# Substitutions in a minibinder against a polymer-forming cytoskeletal protein

The starting design is a helical minibinder of 70 residues that lays its second and third helices across the strands and loops of its target, a polymer-forming cytoskeletal protein.

Starting design: SLLAEFERVKAEMRRAKRELEQGKPADEVTFPMGEMSSVYRRFKAIDPAKAQAVMDFFDEHHKPFARASQ

Target: MAIFNKGGISPTSSSSSETTVISSGARIEGKFYFASMLHVDGELSGIIHSESIVVIGKNGNLKGELQADKIVVNGCFEGQLEANSLEILAGGVVNGDISTQKISIENGGRFNGTSKIKEDTIKLIENNNEE

A model of the two together, with the target as the first chain:
Amino acid sequence: MAIFNKGGISPTSSSSSETTVISSGARIEGKFYFASMLHVDGELSGIIHSESIVVIGKNGNLKGELQADKIVVNGCFEGQLEANSLEILAGGVVNGDISTQKISIENGGRFNGTSKIKEDTIKLIENNNEE
Amino acid sequence: SLLAEFERVKAEMRRAKRELEQGKPADEVTFPMGEMSSVYRRFKAIDPAKAQAVMDFFDEHHKPFARASQ
Repeated sequence: MAIFNKGGISPTSSSSSETTVISSGARIEGKFYFASMLHVDGELSGIIHSESIVVIGKNGNLKGELQADKIVVNGCFEGQLEANSLEILAGGVVNGDISTQKISIENGGRFNGTSKIKEDTIKLIENNNEE
Repeated sequence: SLLAEFERVKAEMRRAKRELEQGKPADEVTFPMGEMSSVYRRFKAIDPAKAQAVMDFFDEHHKPFARASQ
């Protein structure tokens, strides 16, 4: 089996090559762009933009400005977020201002702050469905 | 095809969920987050309805891993 490992046949995390992970114990601050999924198990702060999904794990803490298509909060978020969809799991906490098209809060999830409905720009160009 | 990739990703998510529910340690279970993210982004560019289907499937299957990634 060693030959397979040396030949690069080992089960690569190629499925995870589209995922960035901030591990527990990490503490990172700045401005970030992620084309694919971001998973936060440590501390991340600043301005975060994702083209996909952001998951804040149970021990994860994200602070600042966050934009993504979907945000899942199992840990703690504080600040301003914008997403098409926000899901707060049991034990998850969101403190601050949110702008989403859809929000789902599991029993035991907490949201404290203000919420605004994010308008879908497609509605402006979908003439057959207006009025 | 992208549709075939989506079917493979769904099968992997189901397998991973079963392994966690059967008690396998989370650090020994591979959840296909990168592949899911890739399929989602590629559908988003060409077929938003299918991109939503990917997201709906993720919504149903990701919770054990979101919790277990502590």

On binder helix 2, S37, Y40, R41 and K44 make hydrogen bonds to the target, mostly to its backbone. On helix 3, M55 and F58 cover target I53, while D59 and K63 form salt bridges. All structures and binding outcomes here are computational estimates, and none has been measured.

Each step alters the template, the best binder so far, and its substitutions carry forward only if the variant becomes the new template.

## Step 1

Binder Q70, at the chain's end, grazes target K58. Is Q to M at position 70 predicted to strengthen or weaken binding?

Result: Predicted to strengthen it, and this becomes the template. M70 hydrogen-bonds through its backbone to target D41, while binder S37 and F58 gain packing on target M37 and V72, respectively. The benefit may come from seating more than from methionine's own side chain.

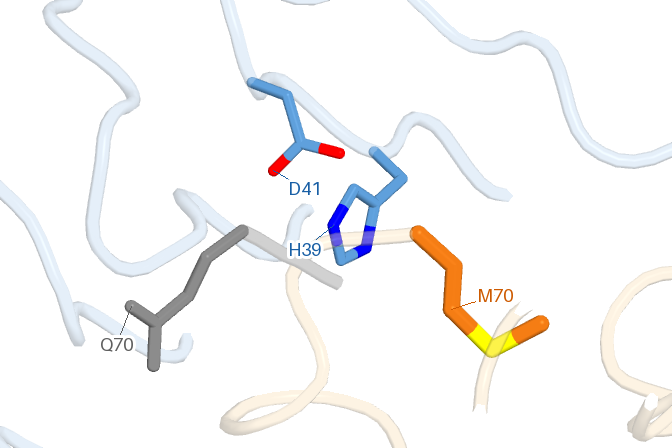
Q to M at position 70, with the old binder laid onto the new pose: old side chain gray, new one orange, and target H39 and D41 blue. Here and below, any dashes link polar atoms that lie close in one sampled model; the text follows the consensus of the predictions, so the two can differ.

## Step 2

Binder Y40 lies against target S52 and hydrogen-bonds to target D69; binder F58 covers target I53, K70 and V72. Evaluate Y to F at position 40 with F to K at position 58: better binder, worse binder, or equivalent?

Result: A far worse binder in prediction, with no reliable placement. Losing the hydroxyl, pushing a charge into a hydrophobic patch, or both could be responsible.

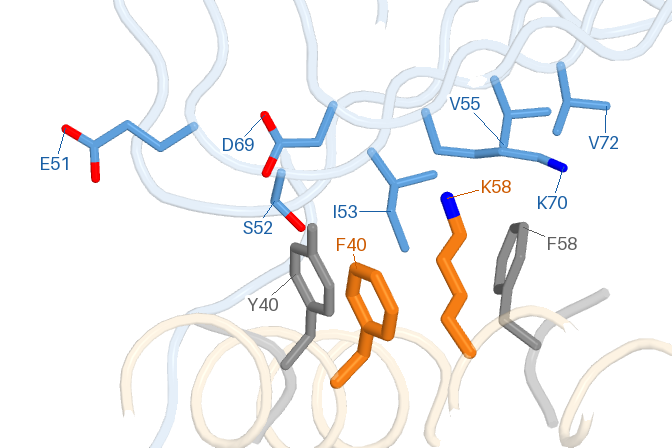
Y to F at position 40 and F to K at position 58, overlaid on the earlier pose, with target S52, I53, D69 and V72.

## Step 3

On helix 3, H62 touches target V72 and hydrogen-bonds to target E87, while R67 pairs with target E106. True or false: H to R at position 62 with R to H at position 67 would favor binding.

Result: False; predicted binding falls sharply, and the pose is uncertain. Arginine may fit poorly at 62, and histidine is probably too short and weakly charged to keep the salt bridge.

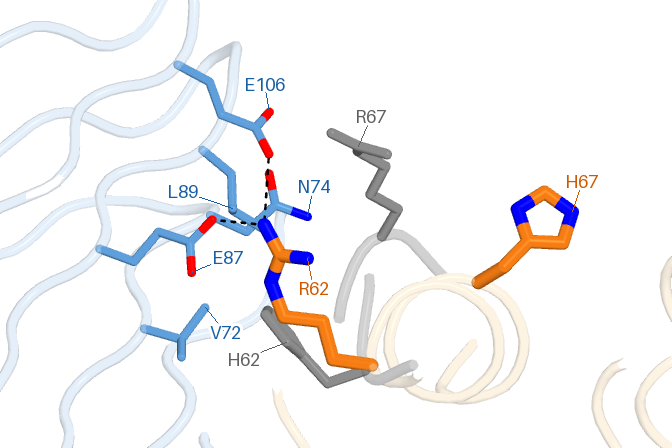
H to R at position 62 and R to H at position 67, near target V72, E87 and E106.

## Step 4

Binder Y40 rests on target S52 and D69, hydrogen-bonding to the latter. Is Y to H at position 40 expected to strengthen or weaken binding?

Result: Expected to weaken it. H40 keeps both neighbors but moves its hydrogen bond to target S52, and binder S37 and R41 gain contacts. These changes do not readily explain the decline.

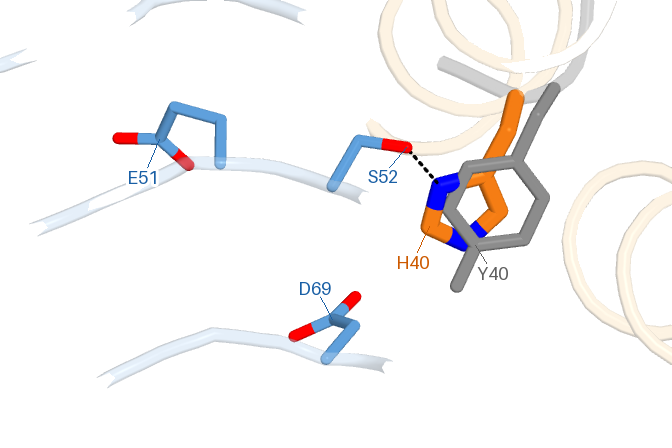
Y to H at position 40, beside target E51, S52 and D69.

## Step 5

Binder S69 brushes target H39 and D41, and the backbone of binder M70 bonds to that same aspartate. Does S to Q at position 69 with M to Q at position 70 give a better, worse or equivalent binder?

Result: A worse one, as modelled. Q69 meets target H39, and Q70 reaches target K58 and N74. The pose shifts, however, and binder F58 and K63 lose packing on target V72 and L89, which may outweigh the gains.

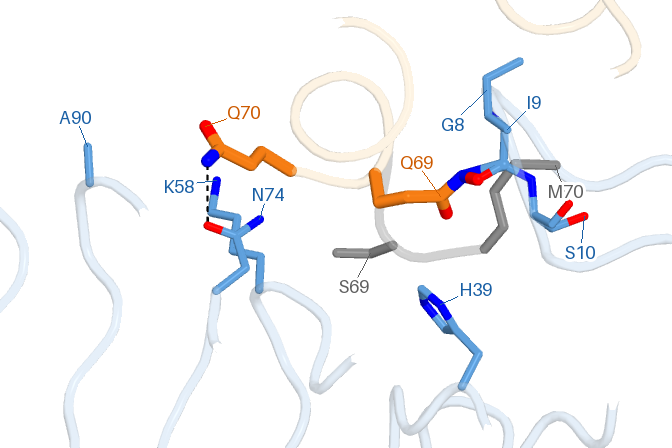
S to Q at position 69 and M to Q at position 70, with target H39, K58 and N74.

## Step 6

Binder K63 bridges to target E87 and E106 and leans on target L89; binder R67 also pairs with target E106. True or false: K to H at position 63 with R to H at position 67 would favor binding.

Result: False; it is predicted to disfavor binding. Neither histidine holds a lasting contact, suggesting that this acidic patch needs long, positive side chains.

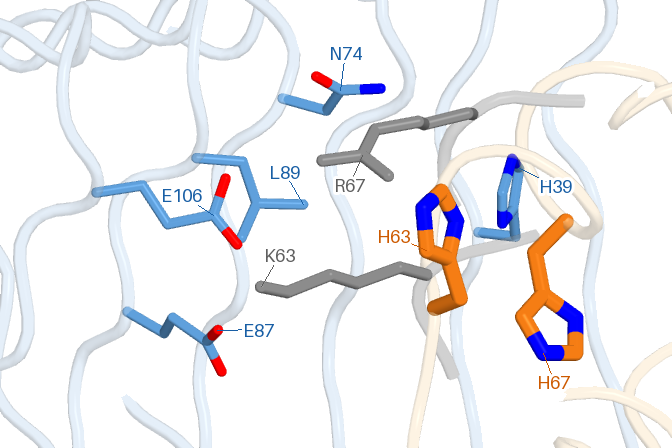
K to H at position 63 and R to H at position 67, with target E87, L89 and E106.

## Step 7

Binder S37 hydrogen-bonds to target M37 and S52; binder K44 engages the target's E51 backbone and D69 carboxylate. Should S to Q at position 37 with K to Y at position 44 strengthen or weaken binding?

Result: Predicted to weaken it greatly, leaving no trustworthy pose. Glutamine may crowd the serine's site, and tyrosine cannot form the salt bridge.

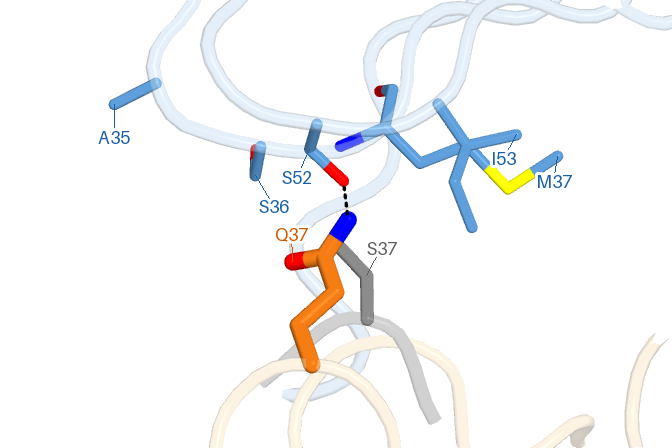
S to Q at position 37, among target M37, S52 and I53.

## Step 8

F65, on binder helix 3, only skims target H39. Evaluate F to I at position 65: better, worse or equivalent?

Result: Worse in prediction. I65 makes no stable contact, and binder A66 loses its backbone hydrogen bond to target N74. The ring may help position this end of the helix.

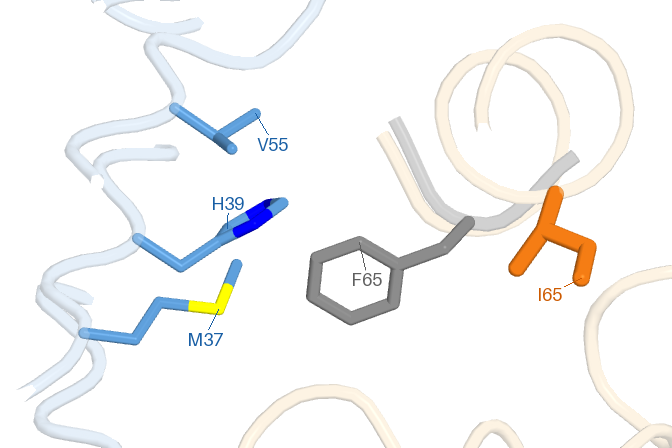
F to I at position 65, near target M37, H39 and V55.

## Step 9

Binder R41 packs against target A35 and bonds to its backbone; binder S69 lightly touches target H39 and D41. True or false: R to E at position 41 with S to K at position 69 would favor binding.

Result: False; computed binding is much poorer, with no dependable arrangement. Glutamate's side chain cannot donate a hydrogen bond to a backbone carbonyl, a plausible cause, though the lysine may contribute.

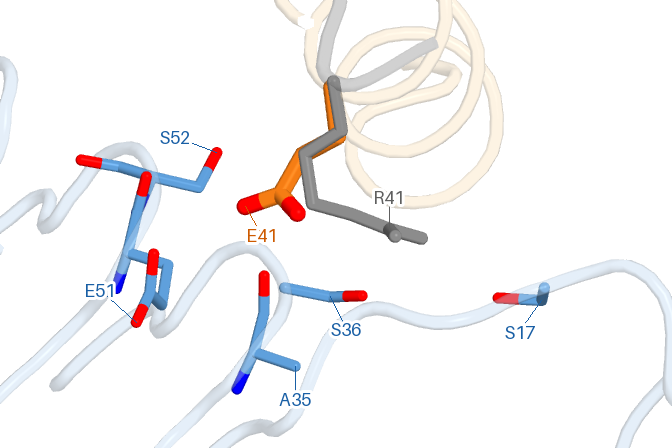
R to E at position 41, with target A35, S36 and E51.

## Step 10

Binder S38 grazes target S17, while binder K63 contacts target E87, L89 and E106. Is S to E at position 38 with K to A at position 63 predicted to strengthen or weaken binding?

Result: Predicted to weaken it. In a shifted pose, E38 settles against target S17, but A63 holds no contact. The added packing probably cannot repay the lost salt bridges.

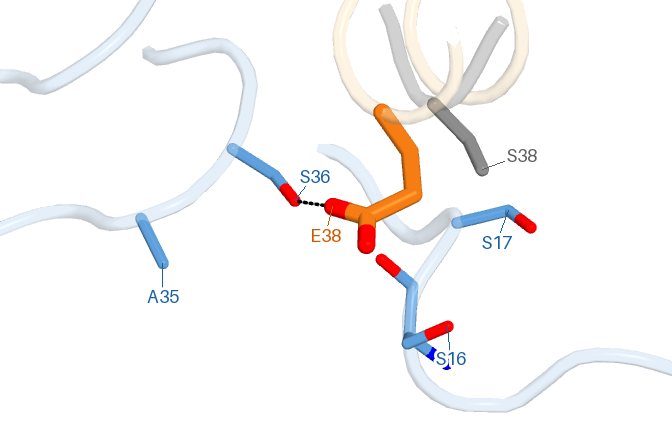
S to E at position 38, near target S16 and S17.

## Step 11

The backbone of G34, on binder helix 2, bonds to target T19, and binder R67 pairs with target E106. Evaluate G to Y at position 34 with R to Q at position 67: better, worse or equivalent?

Result: Far worse as modelled, without a credible pose. A bulky ring may block the close approach that glycine allows, while glutamine gives up the charge.

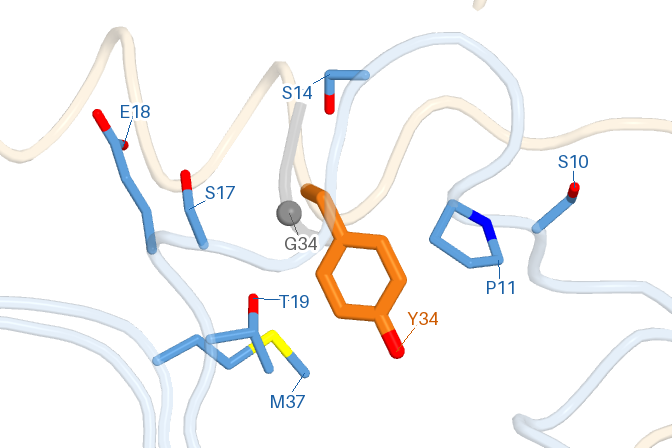
G to Y at position 34, with target E18, T19 and M37.

## Step 12

Binder E35 lies against target S16, and binder H62 contacts target V72 and E87. True or false: E to T at position 35 with H to R at position 62 would favor binding.

Result: False; it is predicted to disfavor binding strongly, and placement is unreliable. Arginine at 62 is shared with step 3, making it suspect, but it is never tested alone.

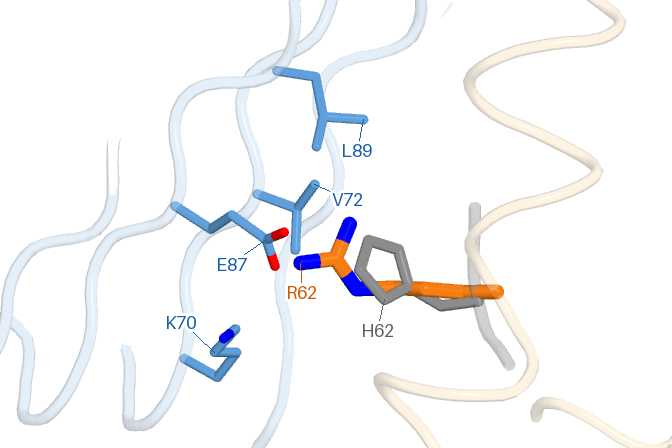
H to R at position 62, overlaid on the earlier pose, with target V72 and E87.

## Step 13

Binder S37 bonds to target M37 and S52; binder D59 pairs with target K70 but sits near the like-charged target E87. Should S to A at position 37 with D to K at position 59 strengthen or weaken binding?

Result: Predicted to weaken it severely, with no clear docking position. Any relief of repulsion seems outweighed by losing the hydroxyl, setting a positive charge beside target K70, or both.

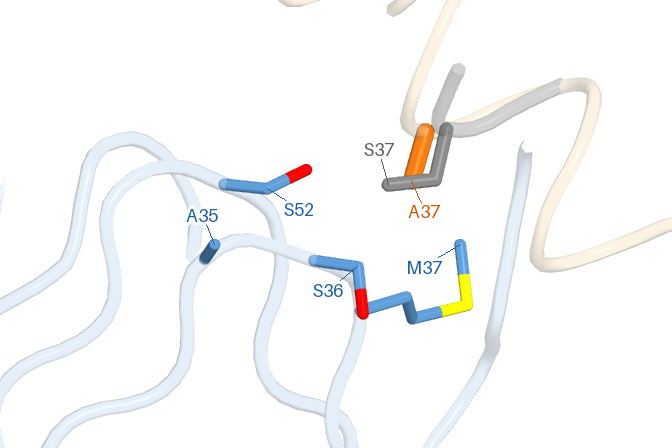
S to A at position 37, beside target M37 and S52.

## Step 14

S69, ending binder helix 3, brushes target H39 and D41. Evaluate S to R at position 69: better, worse or equivalent?

Result: About equivalent in prediction, so the template stays. R69 finds no steady partner. The pose shifts, and gains such as a salt bridge from binder K44 to target E51 appear to balance losses such as the bond from binder G34 to target T19.

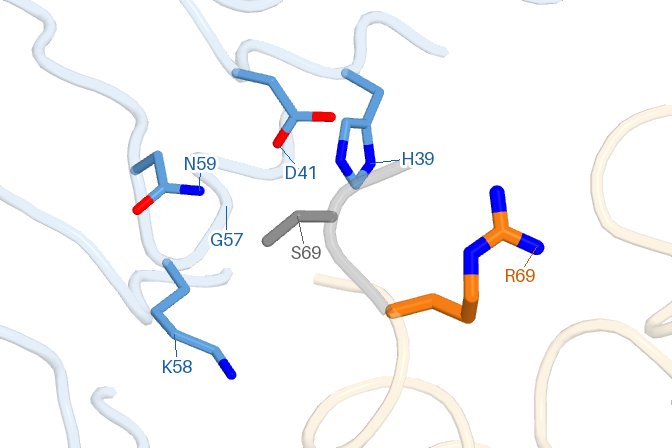
S to R at position 69, with target H39, D41 and K58.

## Step 15

Binder K44 engages target E51 and D69, and binder F58 covers target I53, K70 and V72. True or false: K to L at position 44 with F to H at position 58 would favor binding.

Result: False; predicted binding drops steeply, and no convincing pose emerges. Leucine cannot make lysine's polar contacts, and histidine is probably too polar for the hydrophobic patch.

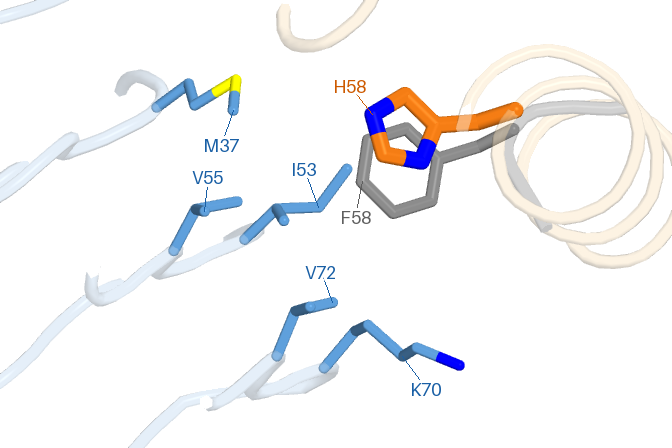
F to H at position 58, overlaid on the earlier pose, with target I53, K70 and V72.

## Step 16

Binder F58 sits on the patch around target I53, and binder M70 makes a backbone bond to target D41. Is F to V at position 58 with M to N at position 70 expected to strengthen or weaken binding?

Result: Expected to weaken it greatly, with the pose in doubt. Valine is hydrophobic but may lack the ring's reach; its effect cannot be separated from asparagine's.

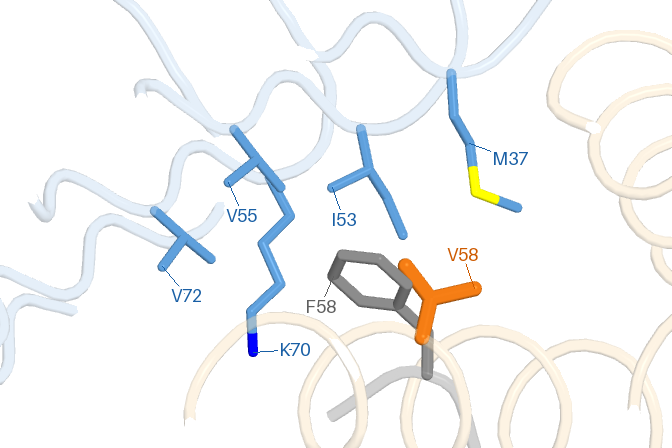
F to V at position 58, with target M37, I53 and V72.

## Step 17

A16, on binder helix 1, has no regular target contact, while Y40 touches target S52 and D69. Evaluate A to G at position 16 with Y to H at position 40: better, worse or equivalent?

Result: Better in prediction, and both substitutions enter the template. H40 bonds to target S52. The pose shifts: binder S37 gains contacts with target S52 and I53, binder S38 meets target E18, and binder F58 leaves target V72. Since H40 alone fares worse in step 4, G16 makes the difference here. It has no target contact to explain this, so the effect is presumably indirect.

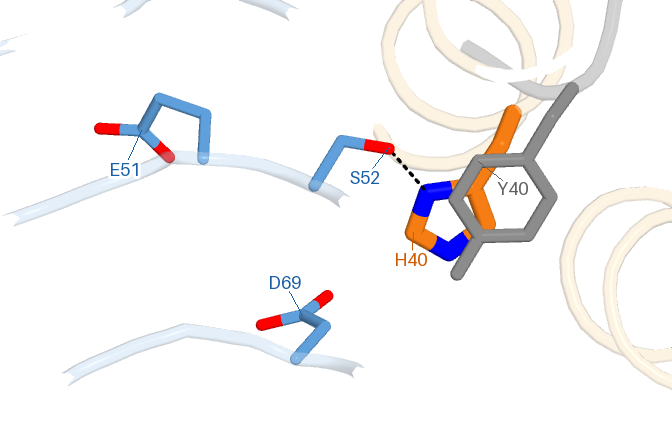
Y to H at position 40, with target E51, S52 and D69.

## Step 18

In this template, A66 only skims target N74 and L89, and M70 grazes target D41 and N59. True or false: A to I at position 66 with M to Q at position 70 would favor binding.

Result: True, as computed, and this becomes the template. I66 packs against target V55, V72 and L89, and Q70 against target K58, although binder D59 loses a salt bridge to target K102. Fuller hydrophobic coverage by isoleucine is a plausible reason, but neither substitution is tested alone here.

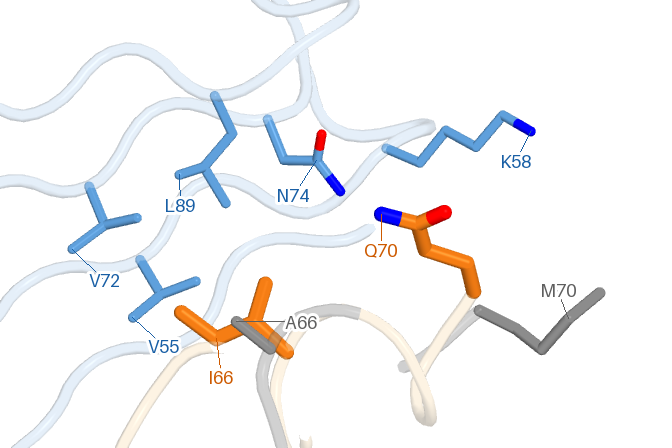
A to I at position 66 and M to Q at position 70, the old binder laid onto the new pose, with target V55, K58, V72 and L89.

## Step 19

F31, in a binder loop, brushes target S16, and binder F58 now rests on target M37 and I53. Should F to S at position 31 with F to M at position 58 strengthen or weaken binding?

Result: Predicted to weaken it greatly. Neither new residue keeps a contact, the pose moves, and binder I66 loses target L89. Flexible methionine may replace the flat ring poorly, and serine may loosen the loop.

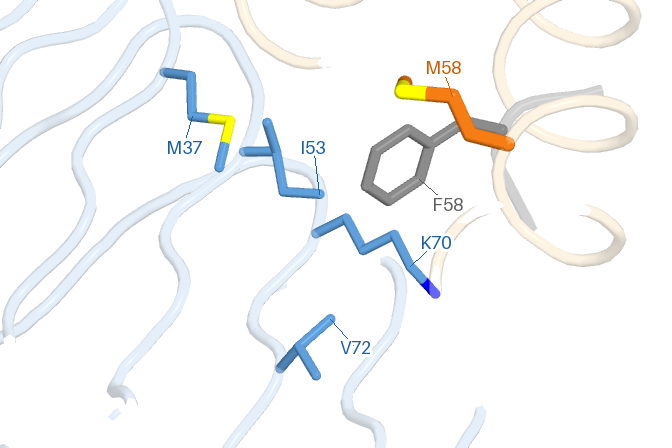
F to M at position 58, with target M37, I53, K70 and V72.

## What this target wants from a binder

The best design is the variant from step 18, which differs from the start by G16, H40 and I66. Its predicted binding is far better than the start's, and its interface is modelled with confidence.

Best design: SLLAEFERVKAEMRRGKRELEQGKPADEVTFPMGEMSSVHRRFKAIDPAKAQAVMDFFDEHHKPFIRASQ

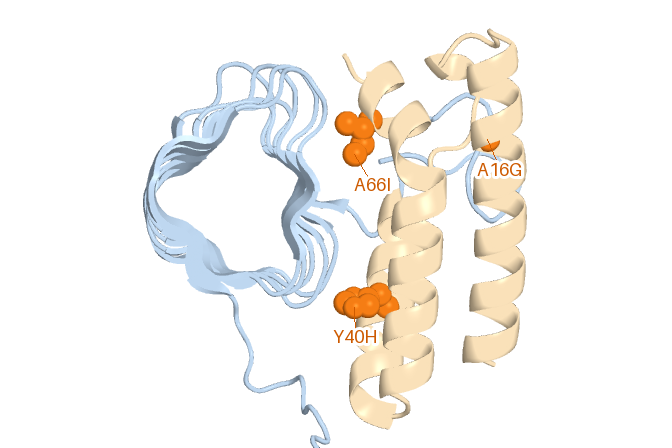
The whole complex, target pale blue and binder pale orange, with side chains that differ from the start as orange spheres.

On binder helix 3, the predictions favor hydrophobic coverage of the target's strands: phenylalanine at 58 over target M37 and I53, and isoleucine at 66 over target V55, V72 and L89. Around these, they favor long, positive side chains at 63 and 67 for target E87 and E106, aspartate at 59 for target K70, histidine at 62 and phenylalanine at 65. Binder M33 and M55 add packing but are never varied.

On helix 2, they favor a close polar fit: glycine at 34, a small hydroxyl at 37, and long hydrogen-bond donors at 41 and 44 that reach the target's backbone. Histidine at 40 is favored only alongside glycine at 16. At the far end, position 69 tolerates arginine, and the preference at 70 may depend on the surrounding sequence.

The predictions argue against replacing the phenyl ring at 58, adding bulk at 34 or 37, placing arginine at 62, and removing or reversing the interface charges. Most of these warnings come from paired substitutions, so each position's share remains an inference.